# Designing a minibinder against an Activator of Hsp90 ATPase 1 family protein

The target belongs to the Activator of Hsp90 ATPase 1 family, and its sequence may represent a single domain.

Target sequence: MLANLKKGEHGYIARFERYEEHSVEKVWSMLTENDKLATWFSELRIDELRKGGIIKFDMQDGTFEEFTITDFKLNSVLEFTWDKDLVRFELYPEQDGCLLVLIEKIETITDHTPRDLAGWHVCLEVIQALLDGRKIDSREEEWEQWYEKYVVAVKEVLV

The binder has 69 residues and begins as: MADLKVTLKLLIWIIWLIRNVTDKKRAKELMRFAKELIASNPGNKDARKLARFLPNEKDEFRERFGDDD

The site is a hydrophobic pocket lined by target F41, F57, F67, W82 and W120, with acidic residues around its rim. The binder lays helix 1 into it, while helices 2 and 3 meet the edges.

None of these binders has been made or tested, so all structures and outcomes are computed. Each step is compared with the template, the best design so far.

## Step 1: L4V, K5H, L17E, R26N

Q: Is predicted binding better after L4V, K5H, L17E and R26N, or not?

A: Not. It's far worse. In helix 2, N26 replaces arginine's salt bridge to target E140 with hydrogen bonds. In helix 1, E17 pairs with target R115 but leaves E140. Positions 4 and 5 still meet target H112, so the other two changes look likelier causes.

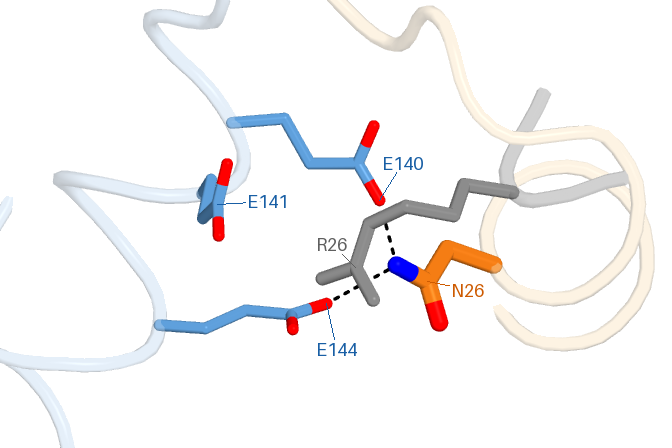
R26N near target E140, E141 and E144, with the old side chain gray, the new one orange and target residues blue. Each close-up shows one of several predicted models, with close polar atoms joined by dashes; a bond that most other predictions lack is treated as absent in the text.

## Step 2: L11F, N20D, R26K, F53S

Q: Do L11F, N20D, R26K and F53S disrupt association with the target?

A: Yes, modelled association is badly disrupted. F11 loses leucine's contact with target M59, and K26 lacks the salt bridge to target E140. D20 gains one with target R139, apparently too little compensation, while the much smaller S53 still touches target Q60.

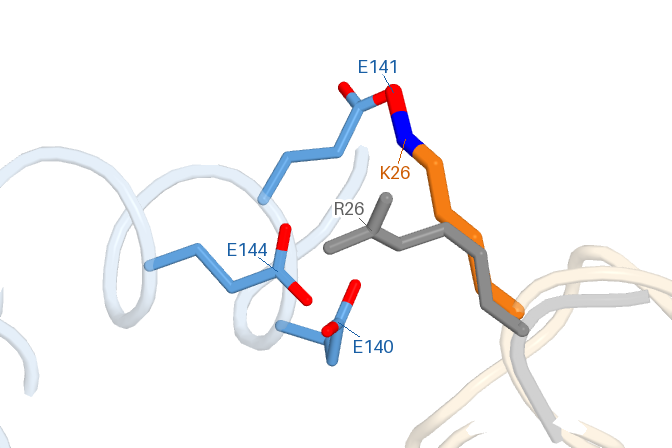
R26K near target E140, E141 and E144.

## Step 3: L4Y, K9H, W13L, W16V

Q: What are L4Y, K9H, W13L and W16V likely to do to binding?

A: Likely diminish it, and the binder shifts position. Smaller side chains replace two helix 1 tryptophans, losing hydrogen bonds to target D116 and the W40 backbone and probably underfilling the pocket. H9 also gives up lysine's salt bridges, and Y4 leaves target H112.

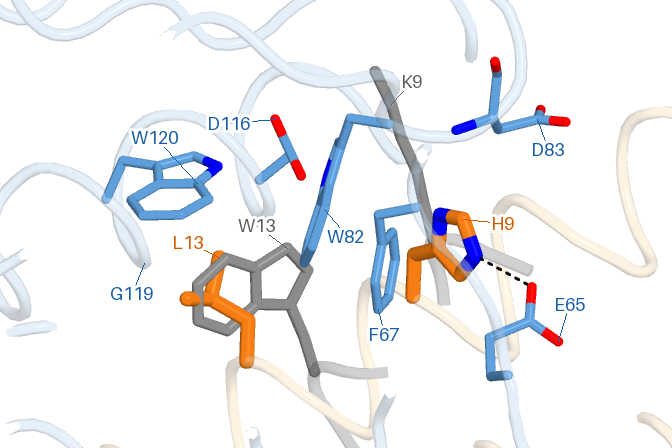
W13L and K9H near target W82, D83, D116 and W120.

## Step 4: K9G, I12L, R26Q, L30A

Q: Should I prioritize K9G, I12L, R26Q and L30A when choosing binders to make?

A: No, predicted binding falls. Glycine cannot reach target D85, E104 and D116, the acids that binder K9 bridges, and Q26 offers the acidic rim only neutral hydrogen bonds. L12 trades target F41 for M59. Losing both positive charges plausibly matters.

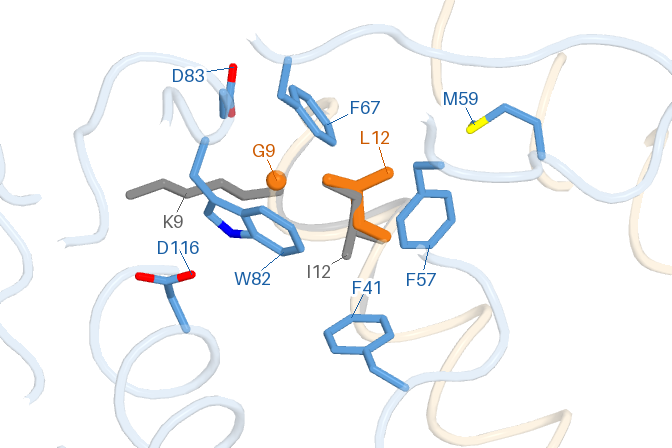
I12L and K9G near target F41, M59, D83 and D116.

## Step 5: L10K, V21A, R26K, N56S

Q: Suppose L10K, V21A, R26K and N56S were present. Would this be a poorer binder?

A: Yes, a poorer one is predicted. K10 swaps contact with target H112 for a salt bridge to D111, and K26 moves its bridge from target E140 to E144. S56 loses the hydrogen bond to target Q60. New charge pairs apparently need not repay lost contacts.

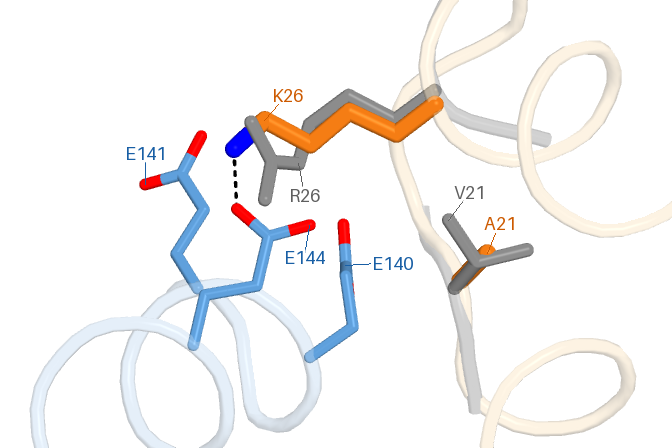
R26K and V21A near target E140, E141 and E144.

## Step 6: L10Q, R19M, K49E, F53R

Q: Does the L10Q, R19M, K49E, F53R variant bind more tightly than the template?

A: No, much less tightly by prediction, with no reliable placement on the target. The old contacts suggest why: M19 cannot keep arginine's salt bridge to target E43, and K49E puts a negative charge where helix 3 pairs with target E65.

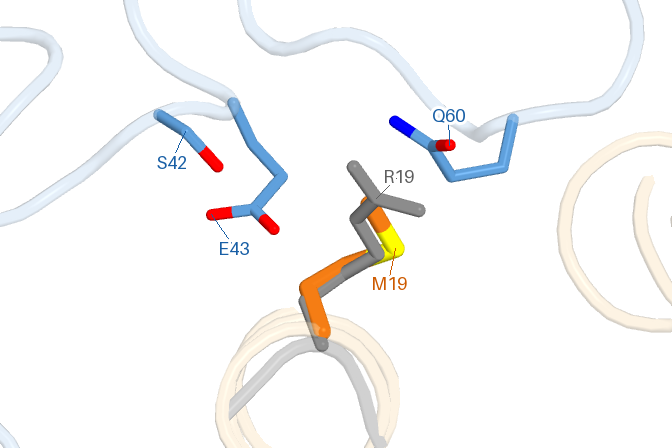
R19M near target S42, E43 and Q60.

## Step 7: K5L, V21M, R26L, F53M

Q: Is binding better after K5L, V21M, R26L and F53M, or not?

A: Not. It's predicted to be much worse. L26 still lies against target E140 and E141 but cannot pair with their charges, probably a poor trade. M53 moves from target Q60 to M59, and binder N56 loses its hydrogen bond to Q60.

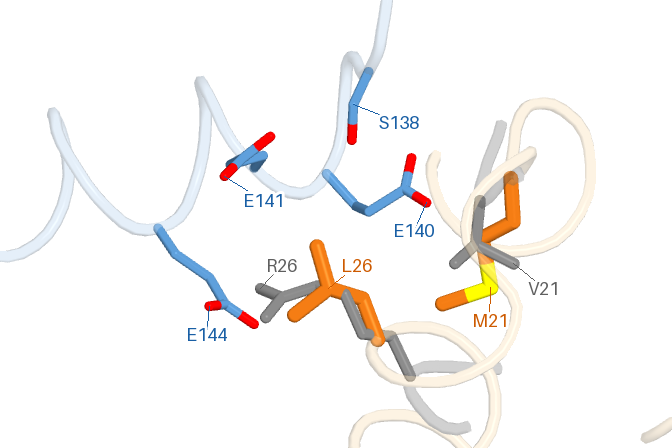
R26L and V21M near target E140, E141 and E144.

## Step 8: L8S, K9P, L17I, L30M

Q: Do L8S, K9P, L17I and L30M disrupt association?

A: Yes, severely in the model. S8 only grazes target E65, giving up F67 and D83. P9 removes lysine's salt bridges and may strain the start of helix 1. M30 reaches target W143, which I17 also touches, without rescuing the design.

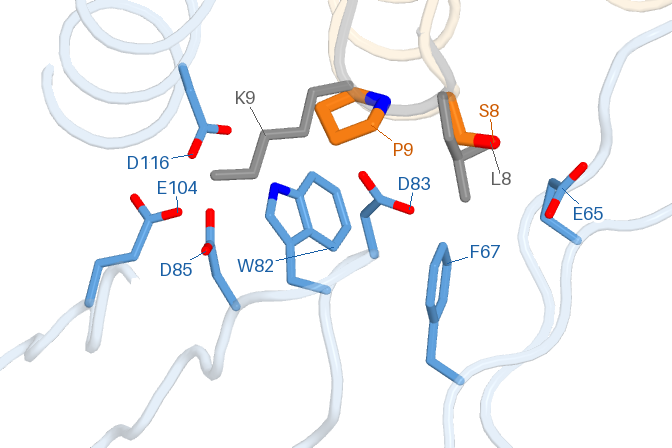
K9P and L8S near target E65, F67, D85 and D116.

## Step 9: L8R, W16M, L17M, R26M

Q: What are L8R, W16M, L17M and R26M likely to do to binding?

A: Likely diminish it greatly. R8 bridges to target E65 but leaves F67 and D83. M16 loses tryptophan's hydrogen bond to target W40 and its contacts with V122, C123 and W143, suggesting that the broad ring matters. M26 drops the salt bridge to target E140.

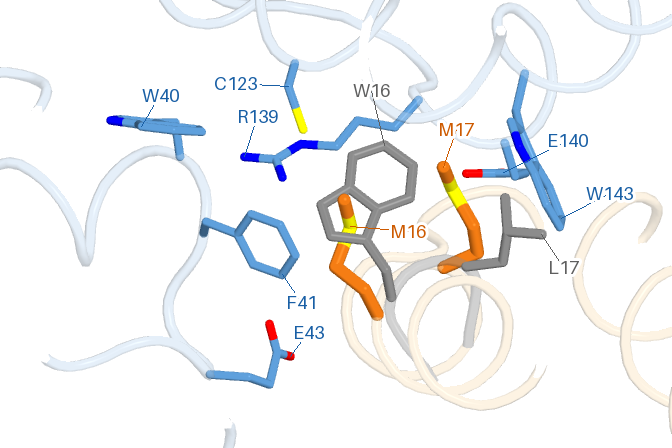
W16M and L17M near target W40, F41, C123 and W143.

## Step 10: L10E, I12K, I15P, N56S

Q: Should I prioritize L10E, I12K, I15P and N56S?

A: No, predicted binding drops steeply, and no dependable bound arrangement emerges. I12K places a charge where isoleucine nestles among target F41, F57, F67 and W82, and I15P puts proline in the middle of helix 1. Either could spoil the fit.

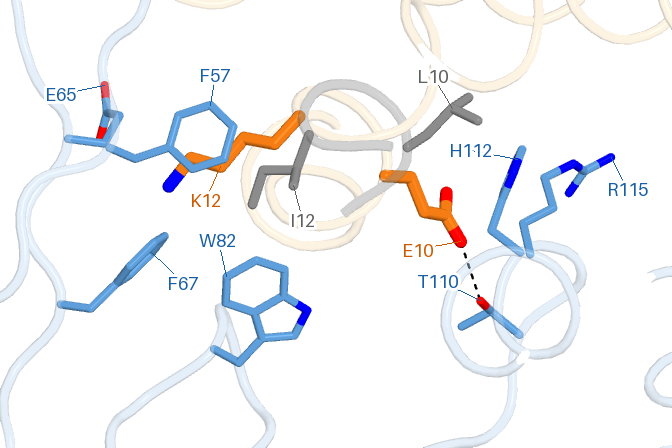
I12K and L10E near target F57, F67, W82 and H112.

## Step 11: K9R, L10D, I12M, N20S

Q: Suppose K9R, L10D, I12M and N20S were present. Would binding be poorer?

A: Yes, far poorer by prediction. R9 keeps lysine's salt bridges and adds target D83, while D10 pairs with target R115. However, M12 loses target F41, and S20 loses the hydrogen bond to target R139. These modest losses don't readily explain so large a drop.

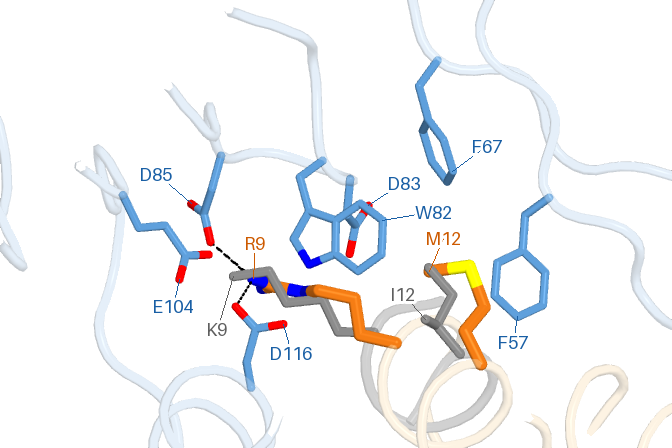
K9R and I12M near target F57, W82, D83 and D116.

## Step 12: K9Y, R26K, K49Y, F53Y

Q: Does the K9Y, R26K, K49Y, F53Y variant bind more tightly than the template?

A: No, it is expected to bind far less tightly. Y9 hydrogen-bonds to target W82 and D85 but has no charge for the acidic cluster. Y49 likewise forfeits the bridge to target E65, and K26 pairs only with target E144. Aromatic bulk seems no substitute for charge here.

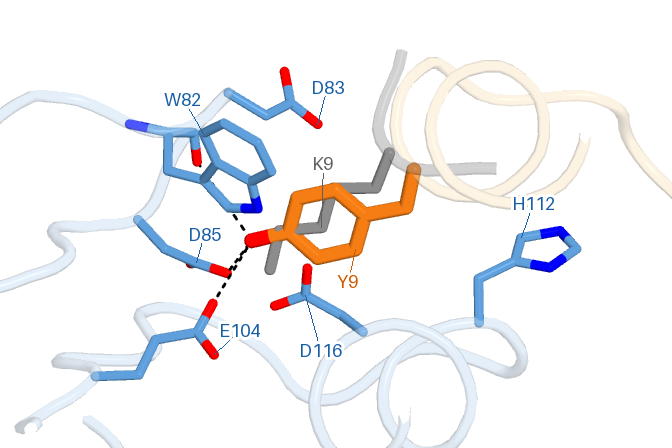
K9Y near target W82, D85, E104 and D116.

## Step 13: L11F, I15V, L17D, L30E

Q: Is predicted binding better after L11F, I15V, L17D and L30E, or not?

A: Not. It's much worse. D17 and E30 both pair with target R115, but position 17 leaves target W143 and binder R26 loses its bridge to target E140. F11 gains target F57 as V15 loses it. Acids this near the target's glutamates may cost more than they bring.

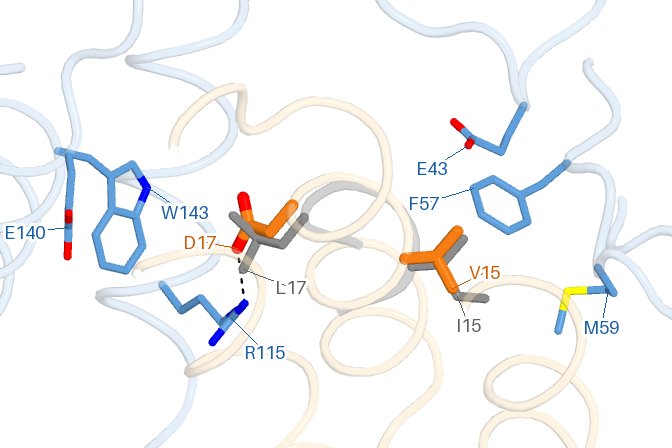
I15V and L17D near target F57, R115, E140 and W143.

## Step 14: L10K, I18L, R48I, D59E

Q: Do L10K, I18L, R48I and D59E disrupt association?

A: Yes, predicted association weakens. Only position 10 steadily touches the target beforehand: leucine rests on target H112, whereas lysine merely brushes H112 and the like-charged R115. That may be the cost, though the other changes could affect the binder's fold.

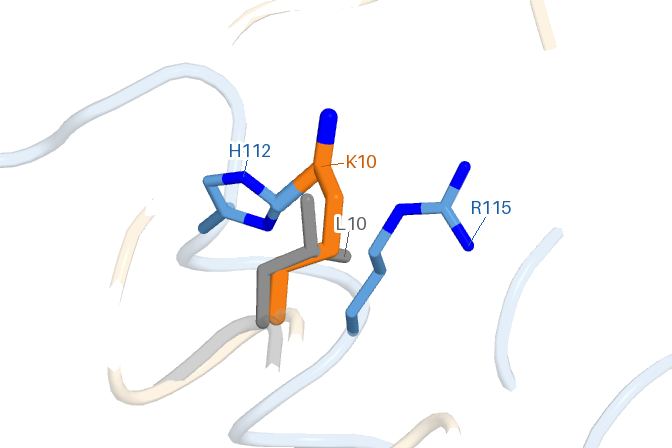
L10K near target H112 and R115.

## Step 15: L8Y, R26K, L30Q, R52M

Q: What are L8Y, R26K, L30Q and R52M likely to do to binding?

A: Likely diminish it sharply, and the binder cannot be placed with confidence. Y8 may crowd the space that leucine fills beside target E65, F67 and D83. In helix 3, M52 cannot keep the salt bridge to target D61.

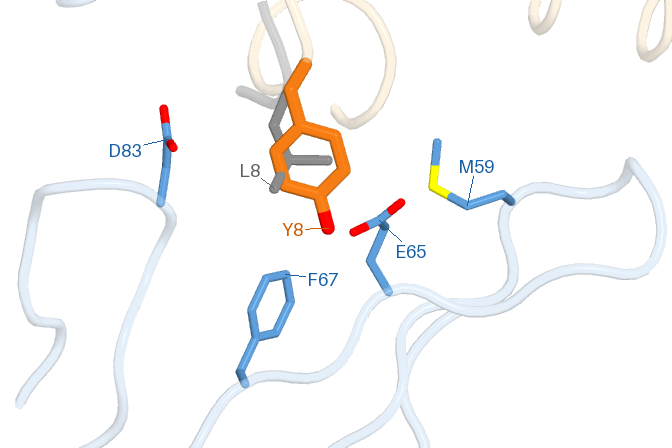
L8Y near target E65, F67 and D83.

## Step 16: L8K, K45E, D46N, N56V

Q: Should I prioritize L8K, K45E, D46N and N56V?

A: Yes, predicted binding rises, and all four changes enter the template. K8 keeps leucine's contacts with target E65, F67 and D83, adding a salt bridge to E65 and a hydrogen bond to the E66 backbone. N46 removes a negative charge near target E65. V56 rests on target Q60, while E45 makes no steady contact. Better charge matching around E65 is a plausible reason, though no change is isolated.

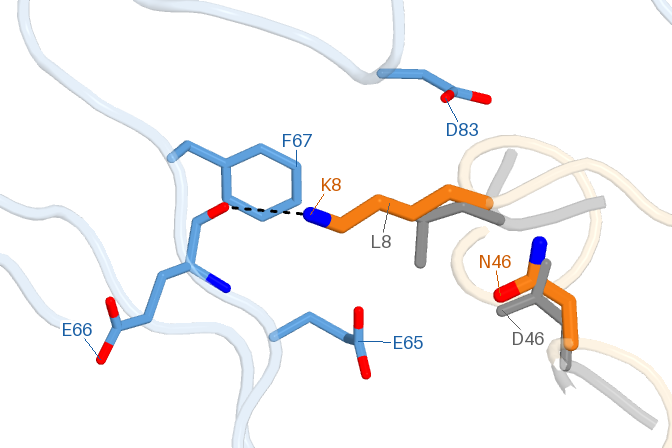
L8K and D46N near target E65, E66, F67 and D83.

## Step 17: K5H, L11F, N20S, R26K

Q: Suppose K5H, L11F, N20S and R26K were present. Would this be a poorer binder?

A: Yes, predicted to be poorer than the new template. Its R26 bridges target E140 and E144, whereas K26 holds only E144. H5 loses the backbone hydrogen bond to target H112, and S20 scarcely reaches target R139. Several small losses may add up.

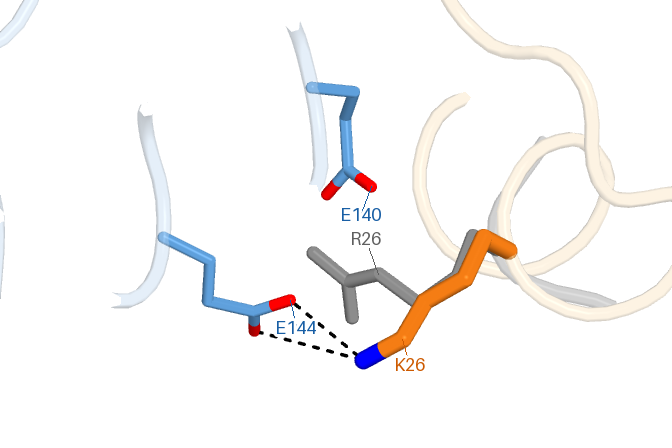
R26K near target E140 and E144.

## Step 18: K5Q, L10G, D23Y, L30H

Q: Does the K5Q, L10G, D23Y, L30H variant bind more tightly than the template?

A: No, less tightly in the model. H30 adds a hydrogen bond to target E140, but G10 nearly loses target H112, and binder I12 leaves target F41. Glycine may also loosen helix 1.

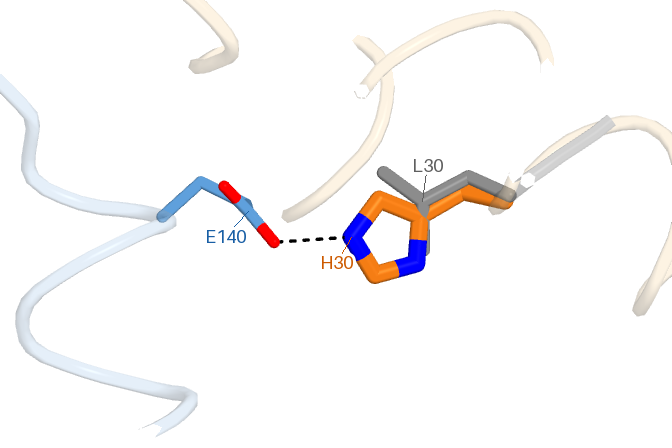
L30H near target E140.

## Step 19: D3G, I14T, R48E, E57Y

Q: Is predicted binding better after D3G, I14T, R48E and E57Y, or not?

A: Better, yes, and all four are kept. None makes steady target contact, so the contacts explain little. G3 grazes target D111, where removing aspartate may ease repulsion. Elsewhere, binder K9 gains contact with target D85, and binder R19 hydrogen-bonds to target S42.

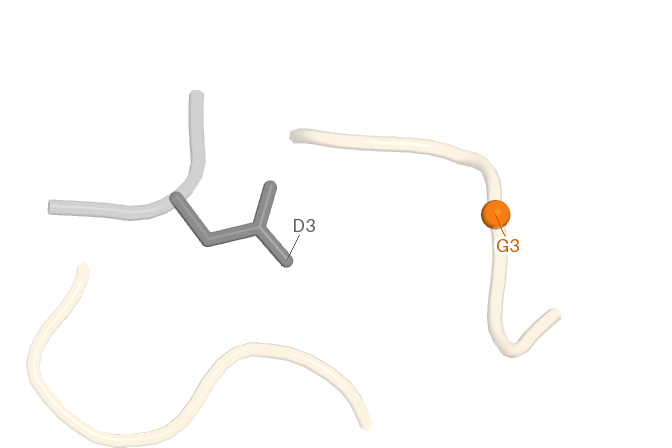
D3G, with the old binder laid onto the new pose and no target residue close enough to draw.

## The resulting design

The best design comes from step 19. It carries D3G, L8K, I14T, K45E, D46N, R48E, N56V and E57Y, with a confidently modelled interface and better predicted binding than the start.

Final sequence: MAGLKVTKKLLIWTIWLIRNVTDKKRAKELMRFAKELIASNPGNENAEKLARFLPVYKDEFRERFGDDD

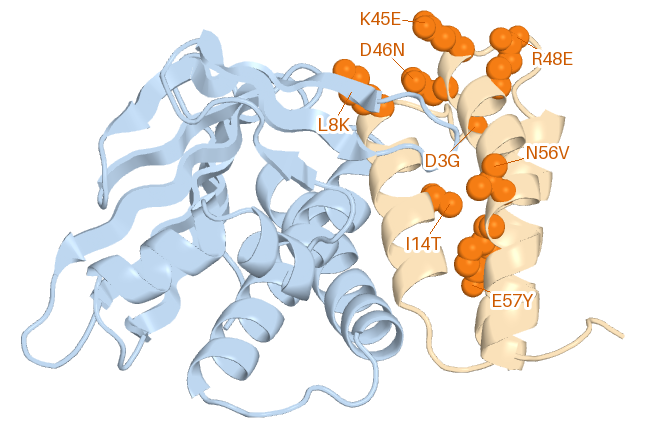
The whole final complex, with the target pale blue, the binder pale orange and side chains that differ from the start as orange spheres.

## What this target wants

Because changes come in groups, each position's preference is an inference. The predictions favor a hydrophobic face on binder helix 1: I12 among the target's aromatic rings, W13 and W16 filling the pocket and donating hydrogen bonds, L11 and I15 against target M59, and L17 against target W143.

Around this core, they favor positive binder residues facing target acids: K9 for D85, E104 and D116; K8 and K49 for E65; R19 for E43; R52 for D61; and R26 for E140, E141 and E144. Charge alone seems insufficient, since designs with arginine at 8 or 9, or lysine at 26, all fare worse.

The predictions disfavor shrinking the tryptophans, putting proline or glycine into helix 1, burying a charge at binder position 12, making position 10 polar, and trading hydrophobic contact for a salt bridge to target R115. They favor keeping the core intact and matching the rim's charge, with no binder acid beside target E65.